Mutating a helical minibinder against a clostridial biotin-requiring enzyme

The target was a biotin-requiring enzyme from Clostridia, possibly a single domain of it. Its binding site lay across loops and strands, where nonpolar methionine, isoleucine and proline side chains sat alongside a serine and positively charged arginine and lysine residues.

Target sequence: MEVKARIPGKVISLSVKEGDTVKTRALLAVMEAMKMEQPVASPVDGVVKKINVNVGDKVKSGDVLMSIE

Starting binder, 78 residues long: SMSAAEYFREFRRVMREMFRTLRRFAREQGLELTEEEYEEFRELAEEMFRDEGGLVNQEMIEDFAEIFLAKVRHERAQ

Predicted structure:
């Protein structure tokens, strides 16, 4: 499953790394959007397969942040 | 690529739809927004349109409105 940005923003932090096991609602990242911090939570249980972004990256709506299997 | 005239026409169309959607969602949630909250929404929506290069569809408009209203509810609860 691809975890995508819902609105444009900037990646402030990543809370997971490739290979981590996560549960639904686990904190994956924090973005700055709409002048506030927006937590990005996992929509599923699984393993982080790939992280497509780095801290400081600006992203658009629909950009893939990471994938979870 | 979009001409300047096409960009401004699309901008106006998208902004109109963003406010229409915001008002509909706010009404559905029982929220009456202030003039200041509407002006904040306008500023953020204009920035979002620029950040997306003018490529804004209805799903993005709805997501933006929902996240903005969640922000409003959070701020009012503080």
């Amino acid at each position: 499953m691809e975890v995508k940005a819902r609105i444009p923003g900037k990646v402030i932090s990543l809370s997971v790394k490739e290979g981590d096991t996560v549960k639904t609602r686990a904190l994956l990242a924090v973005m700055e959007a709409m002048k506030m911090e927006q937590p990005v939570a996992s929509p599923v249980d699984g393993v982080v397969k790939k992280i497509n972004v780095n801290v400081g990256d600006k992203v658009k709506s629909g950009d893939v942040l990471m994938s979870i299997e | 690529s979009m001409s300047a005239a096409e960009y401004f026409r699309e901008f106006r169309r998208v902004m109109r739809e963003m406010f229409r959607t915001l008002r509909r969602f706010a009404r559905e949630q029982g929220l009456e927004l202030t003039e200041e909250e509407y002006e904040e929404f306008r500023e953020l929506a204009e920035e979002m349109f620029r950040d997306e290069g003018g490529l804004v569809n209805q799903e993005m408009i709805e997501d933006f409105a929902e996240i903005f209203l969640a922000k409003v509810r959070h701020e009012r609860a503080q």

All structures and effects on binding described here were computed rather than measured, and may be mistaken.

The binder met the site with two helices. On helix 2, Leu44 lay against the target's Met34 and Lys35, while Met48, Asp51 and Glu52 gathered around the target's Pro8. On helix 3, Met60 touched the target's Ser61, Asp63 paired with its Arg6, Phe64, Ile67 and Phe68 shared its Met34, and Lys71 reached its Met36. Each mutant was compared with the parent, meaning the best design up to that point.

The first mutant changed histidine 74 to tyrosine on helix 3, where the histidine had no lasting contact with the target. It came out ahead in the prediction and became the parent. Tyr74 rested against the target's Met36, so the larger ring probably added some nonpolar contact at the edge of the interface.

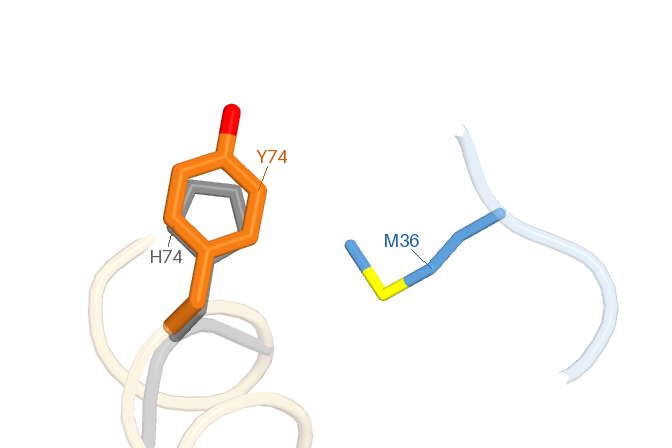
Histidine 74 to tyrosine beside the target's Met36, with the old side chain in gray, the new one in orange and the target residue in blue. These views use one predicted model apiece and draw its polar contacts as dashes; the text goes by what most predictions agree on, which may be fewer bonds.

The next mutant combined leucine 55 to glutamate, in a loop, with methionine 60 to leucine and phenylalanine 68 to tyrosine on helix 3. Leu55 had no regular partner, Met60 touched the target's Ser61, and Phe68 touched its Met34. The combination was expected to enhance affinity greatly, and all three mutations were carried forward. Leu60 now reached the target's Ile7 as well as Ser61, Tyr68 stayed on Met34, and Glu55 remained free of the target. Elsewhere, the binder's Glu52 gained a hydrogen bond to Ser61, and its Lys71 lost a contact with Met34. Branched leucine may have fitted this spot more snugly than flexible methionine, although its effect was not isolated.

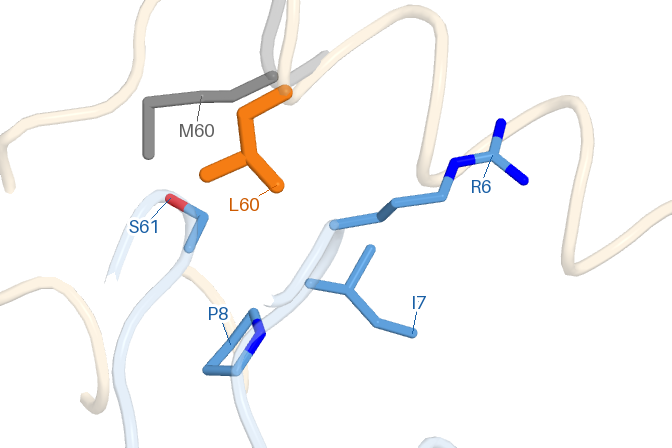
Methionine 60 to leucine, with the target's Arg6, Ile7, Pro8 and Ser61.

Leucine 60 to phenylalanine then replaced the residue lying against the target's Ile7 and Ser61. This mutant fell far behind in the prediction and was dropped. It could not be placed reliably on the target, so its contacts were unknown. A rigid aromatic ring was plausibly too bulky for a space that accepted methionine and leucine.

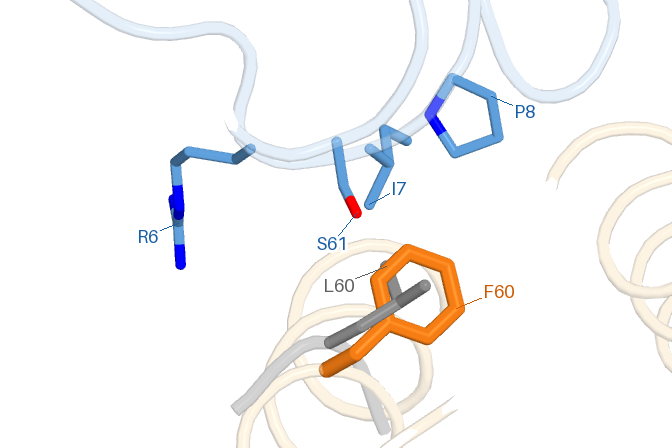
Leucine 60 to phenylalanine, with the target's Arg6, Ile7, Pro8 and Ser61.

One turn along helix 3, phenylalanine 64 to threonine altered a side chain that touched both Ile7 and Met34 of the target. The mutation was expected to reduce affinity sharply, and the parent stayed. Thr64 kept the contact with Met34 but lost Ile7, suggesting that a small, partly polar residue could not span the two.

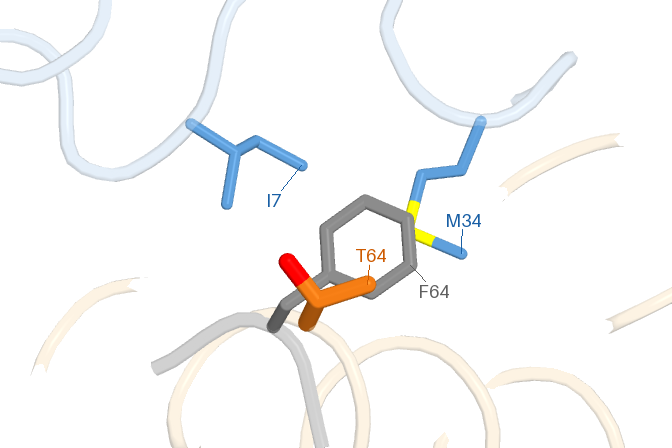
Phenylalanine 64 to threonine, with the target's Ile7 and Met34.

Phenylalanine 64 to isoleucine put a fully nonpolar side chain in place of the same ring between the target's Ile7 and Met34. It too came out far behind in the prediction and was discarded. Ile64 touched only Met34, and the binder's Ile67 lost contact with the target's Arg6. Hydrophobic character alone was apparently not enough, since both replacements lacked the reach and broad face of the ring.

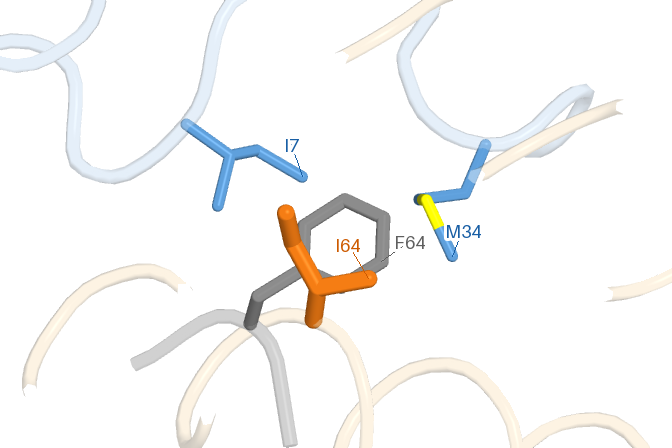
Phenylalanine 64 to isoleucine, with the target's Ile7 and Met34.

Another mutant carried phenylalanine 11 to leucine and methionine 18 to leucine on helix 1, plus glutamate 46 to glutamine on helix 2. None of the old residues consistently touched the target. The set was expected to enhance affinity, and this mutant became the parent. The new residues made no lasting target contacts either, so the interface did not explain the gain. A change in the binder's own packing or charge was one possibility.

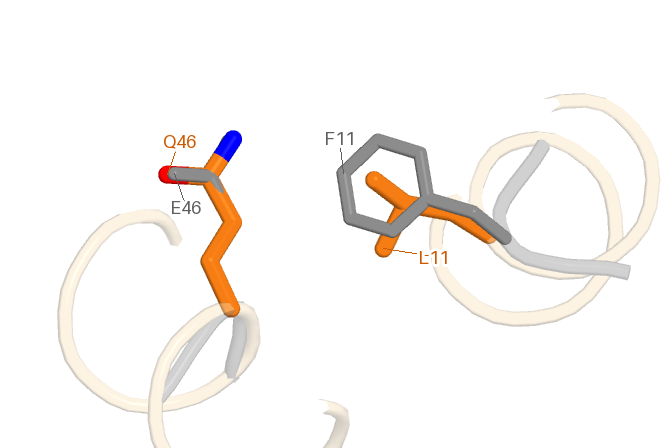
Phenylalanine 11 to leucine and glutamate 46 to glutamine, with no target residue near enough to show.

On helix 2, glutamate 52 to proline replaced a residue that lay against the target's Pro8 and Lys60 and hydrogen bonded to its Ser61, including the backbone. The prediction put this mutant far behind the parent, which was retained. No dependable bound arrangement emerged. Proline cannot make glutamate's side-chain hydrogen bonds and also tends to distort helices, so either effect could have been responsible.

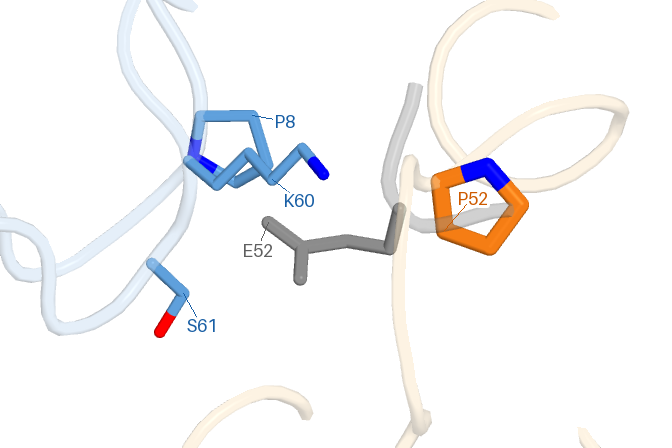
Glutamate 52 to proline, with the target's Pro8, Lys60 and Ser61.

Leucine 44 to methionine, isoleucine 67 to aspartate and tyrosine 68 to tryptophan came together. All three old residues touched the target's Met34; Leu44 also met its Lys35, and Ile67 its Arg6 and Ile7. A large reduction in affinity was expected, and none was kept. Met44 and Trp68 preserved their partners, while the binder's Lys71 picked up Met34 and its Tyr74, whose contact had faded, settled against the target's Met36 again. Asp67 formed a salt bridge with Arg6 but gave up isoleucine's nonpolar contacts. A charge beside a hydrophobic patch may have cost more than the ion pair returned, though the other mutations could have contributed.

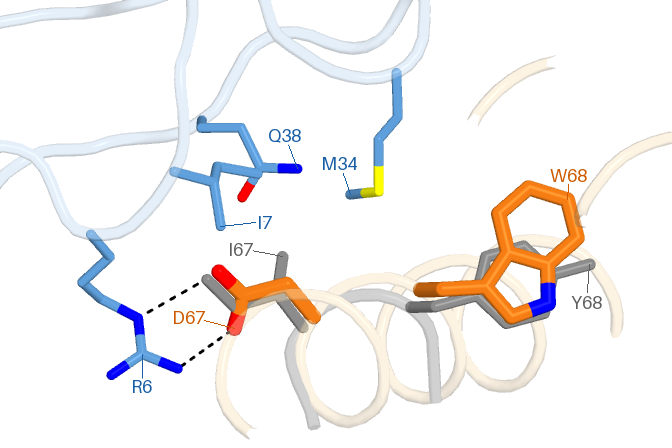
Isoleucine 67 to aspartate and tyrosine 68 to tryptophan, with the target's Arg6, Ile7, Met34 and Gln38.

The following mutant joined methionine 48 to isoleucine, glutamate 52 to leucine and leucine 60 to asparagine. In the parent, Met48 touched the target's Pro8, Glu52 engaged its Pro8, Lys60 and Ser61, and Leu60 met its Ile7 and Ser61. The mutant came out far behind in the prediction and was set aside. Its position on the target was uncertain. Removing hydrogen-bonding atoms at position 52 while making position 60 polar probably mismatched the surface, but the blame could not be divided.

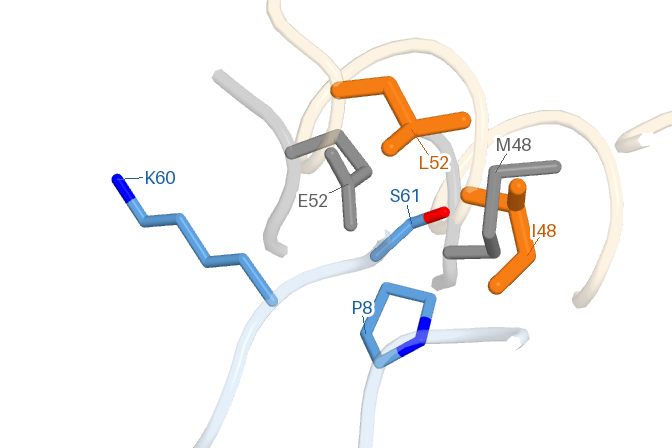
Glutamate 52 to leucine and methionine 48 to isoleucine, with the target's Pro8, Lys60 and Ser61.

Alanine 5 to glycine changed a helix 1 residue with no persistent target contact. Predicted affinity was about the same, and the parent stayed. Gly5 was likewise uninvolved, and any added flexibility so near the start of the chain seemed to matter little.

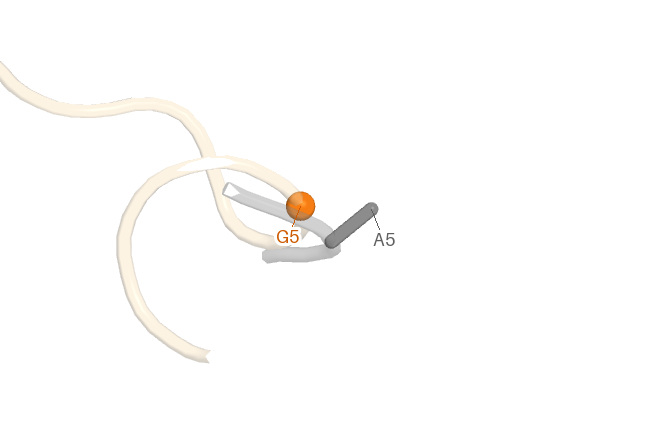
Alanine 5 to glycine, with no target residue near enough to show.

On helix 3, aspartate 63 to asparagine was combined with isoleucine 67 to leucine and tyrosine 68 to threonine. Asp63 had formed a salt bridge with the target's Arg6, Ile67 had touched its Arg6, Ile7 and Met34, and Tyr68 its Met34. These mutations were expected to reduce affinity and were not adopted. Asn63 stayed against Arg6 and exchanged the salt bridge for hydrogen bonds, including to the backbone. Leu67 lost Arg6 and Thr68 only grazed Met34, although the binder's Tyr74 regained the target's Met36. Thinner packing around Met34 and Arg6 was a likely cause, with the lost charge pair another candidate.

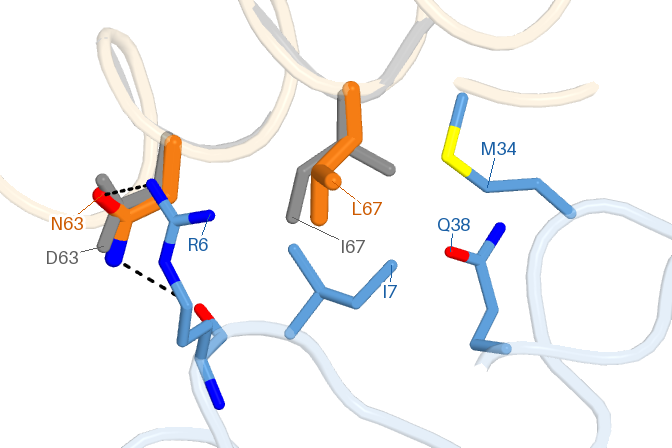
Isoleucine 67 to leucine and aspartate 63 to asparagine, with the target's Arg6, Ile7, Met34 and Gln38.

Next came glutamate 52 to methionine, aspartate 63 to leucine and tyrosine 74 to alanine. Glu52 had hydrogen bonded to the target's Ser61, Asp63 had paired with its Arg6, and Tyr74 only brushed its Met36. This mutant trailed far behind in the prediction, leaving the parent in place. No trustworthy complex was obtained. Neither methionine nor leucine could reproduce those polar interactions, a loss that probably mattered more than the marginal tyrosine contact.

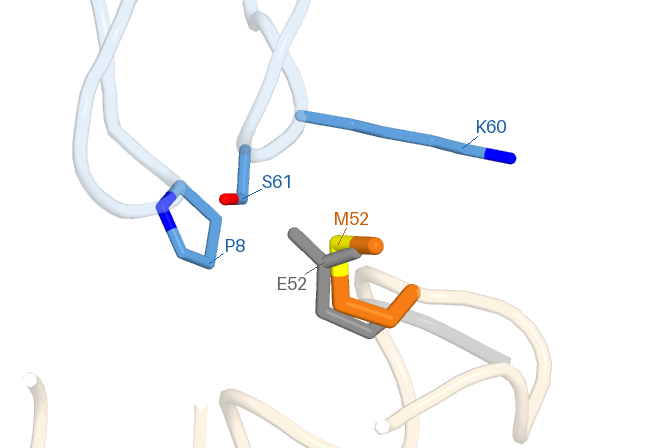
Glutamate 52 to methionine, with the target's Pro8, Lys60 and Ser61.

Leucine 60 to proline, aspartate 63 to leucine and lysine 71 to phenylalanine all fell on helix 3. Leu60 had touched the target's Ile7 and Ser61, Asp63 its Arg6, and Lys71 its Met36. Together they were expected to reduce affinity greatly, and the mutant was rejected. Its binding geometry was unresolved. Proline may have disturbed the helix while Arg6 lost its polar partner, but no single cause could be assigned.

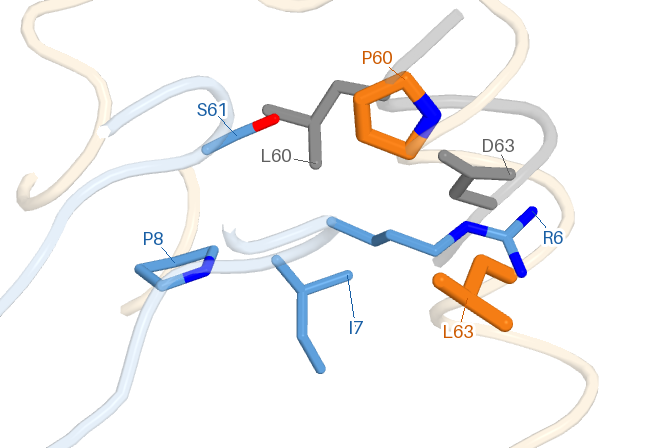
Leucine 60 to proline and aspartate 63 to leucine, with the target's Arg6, Ile7, Pro8 and Ser61.

Aspartate 63 to asparagine reappeared, now with phenylalanine 8 to leucine on helix 1 and leucine 31 to isoleucine in a loop. Of the old residues, only Asp63 held the target, through Arg6. The mutant came out about level in the prediction and was not carried forward. Asn63 again lay against Arg6 and hydrogen bonded to it, while Leu8 and Ile31 found no target partner. Hydrogen bonds could apparently stand in for the salt bridge, which pointed to positions 67 and 68 as the likelier source of the earlier asparagine mutant's loss.

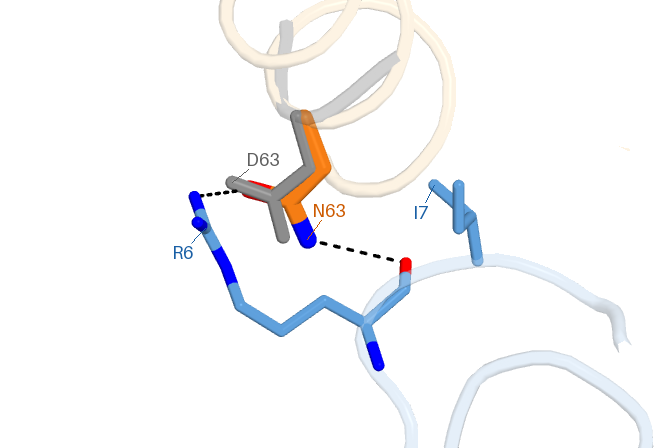
Aspartate 63 to asparagine, with the target's Arg6 and Ile7.

Tyrosine 68 to phenylalanine restored the starting residue at a position touching the target's Met34. Affinity was expected to remain essentially unchanged, and the parent kept its tyrosine. Phe68 made the same contact, so the hydroxyl seemed dispensable. The large gain that accompanied Tyr68 therefore more probably came from Leu60, Glu55 or both.

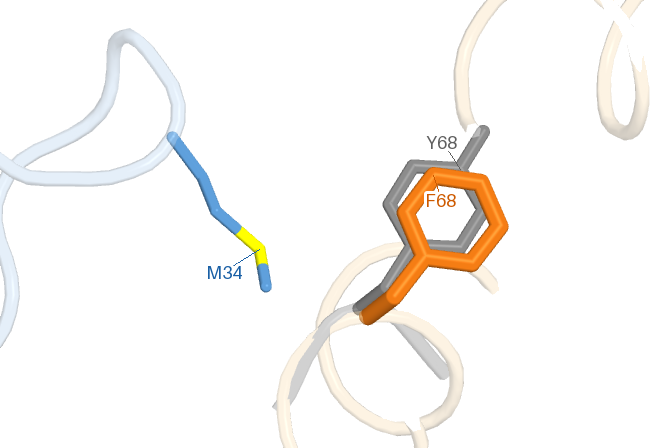
Tyrosine 68 to phenylalanine, with the target's Met34.

A further mutant combined two loop mutations, methionine 2 to leucine and glycine 53 to aspartate, with aspartate 51 to alanine on helix 2. Only Asp51 had a regular partner, the target's Pro8. The prediction placed it roughly even with the parent, which stayed. Ala51 still touched Pro8, Leu2 remained off the interface, and Asp53 formed a salt bridge with the target's Lys60. Ion pairs exposed to water often contribute little, though a gain here might also have been offset by the other mutations.

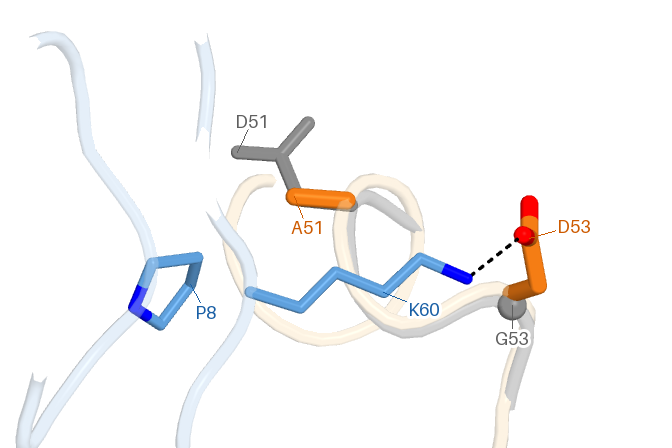
Aspartate 51 to alanine and glycine 53 to aspartate, with the target's Pro8 and Lys60.

The best design overall was the sixth mutant, which came out far ahead of the starting binder in the prediction and had a confidently modelled interface. It carried phenylalanine 11 to leucine, methionine 18 to leucine, glutamate 46 to glutamine, leucine 55 to glutamate, methionine 60 to leucine, phenylalanine 68 to tyrosine and histidine 74 to tyrosine.

Final sequence: SMSAAEYFRELRRVMRELFRTLRRFAREQGLELTEEEYEEFRELAQEMFRDEGGEVNQELIEDFAEIYLAKVRYERAQ

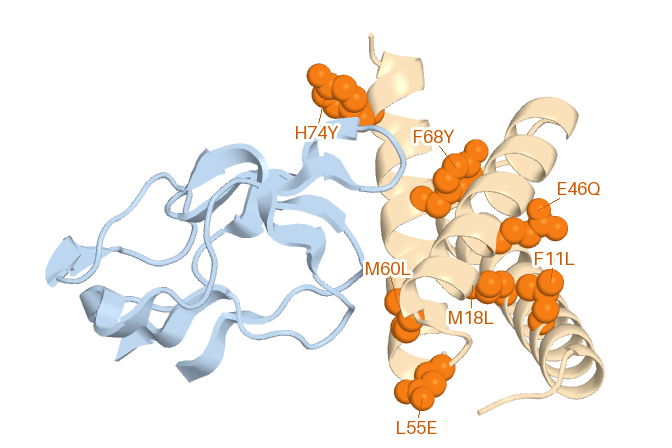
The final complex, with the target in pale blue, the binder in pale orange and the side chains that differ from the start as orange spheres.

The predictions favored a binder that covered the target's Ile7 and Met34 with well-fitted, largely nonpolar side chains: leucine at position 60, phenylalanine at 64, isoleucine at 67, and phenylalanine or tyrosine at 68. The evidence was most direct at 60 and 64, where single mutations brought large predicted losses. The binder's Leu44, Met48 and Lys71 extended this surface but were never changed alone, and tyrosine was preferred to histidine at 74, near the target's Met36.

Beside that patch, the predictions favored glutamate at 52 to hydrogen bond with the target's Ser61, and aspartate or asparagine at 63 to engage its Arg6. They disfavored phenylalanine at 60, smaller side chains at 64 and proline at 52. Combinations that made 52 or 63 nonpolar, put asparagine or proline at 60, charged 67 or shrank 68 also fell behind, and a mutant with an added salt bridge to the target's Lys60 offered no clear predicted benefit.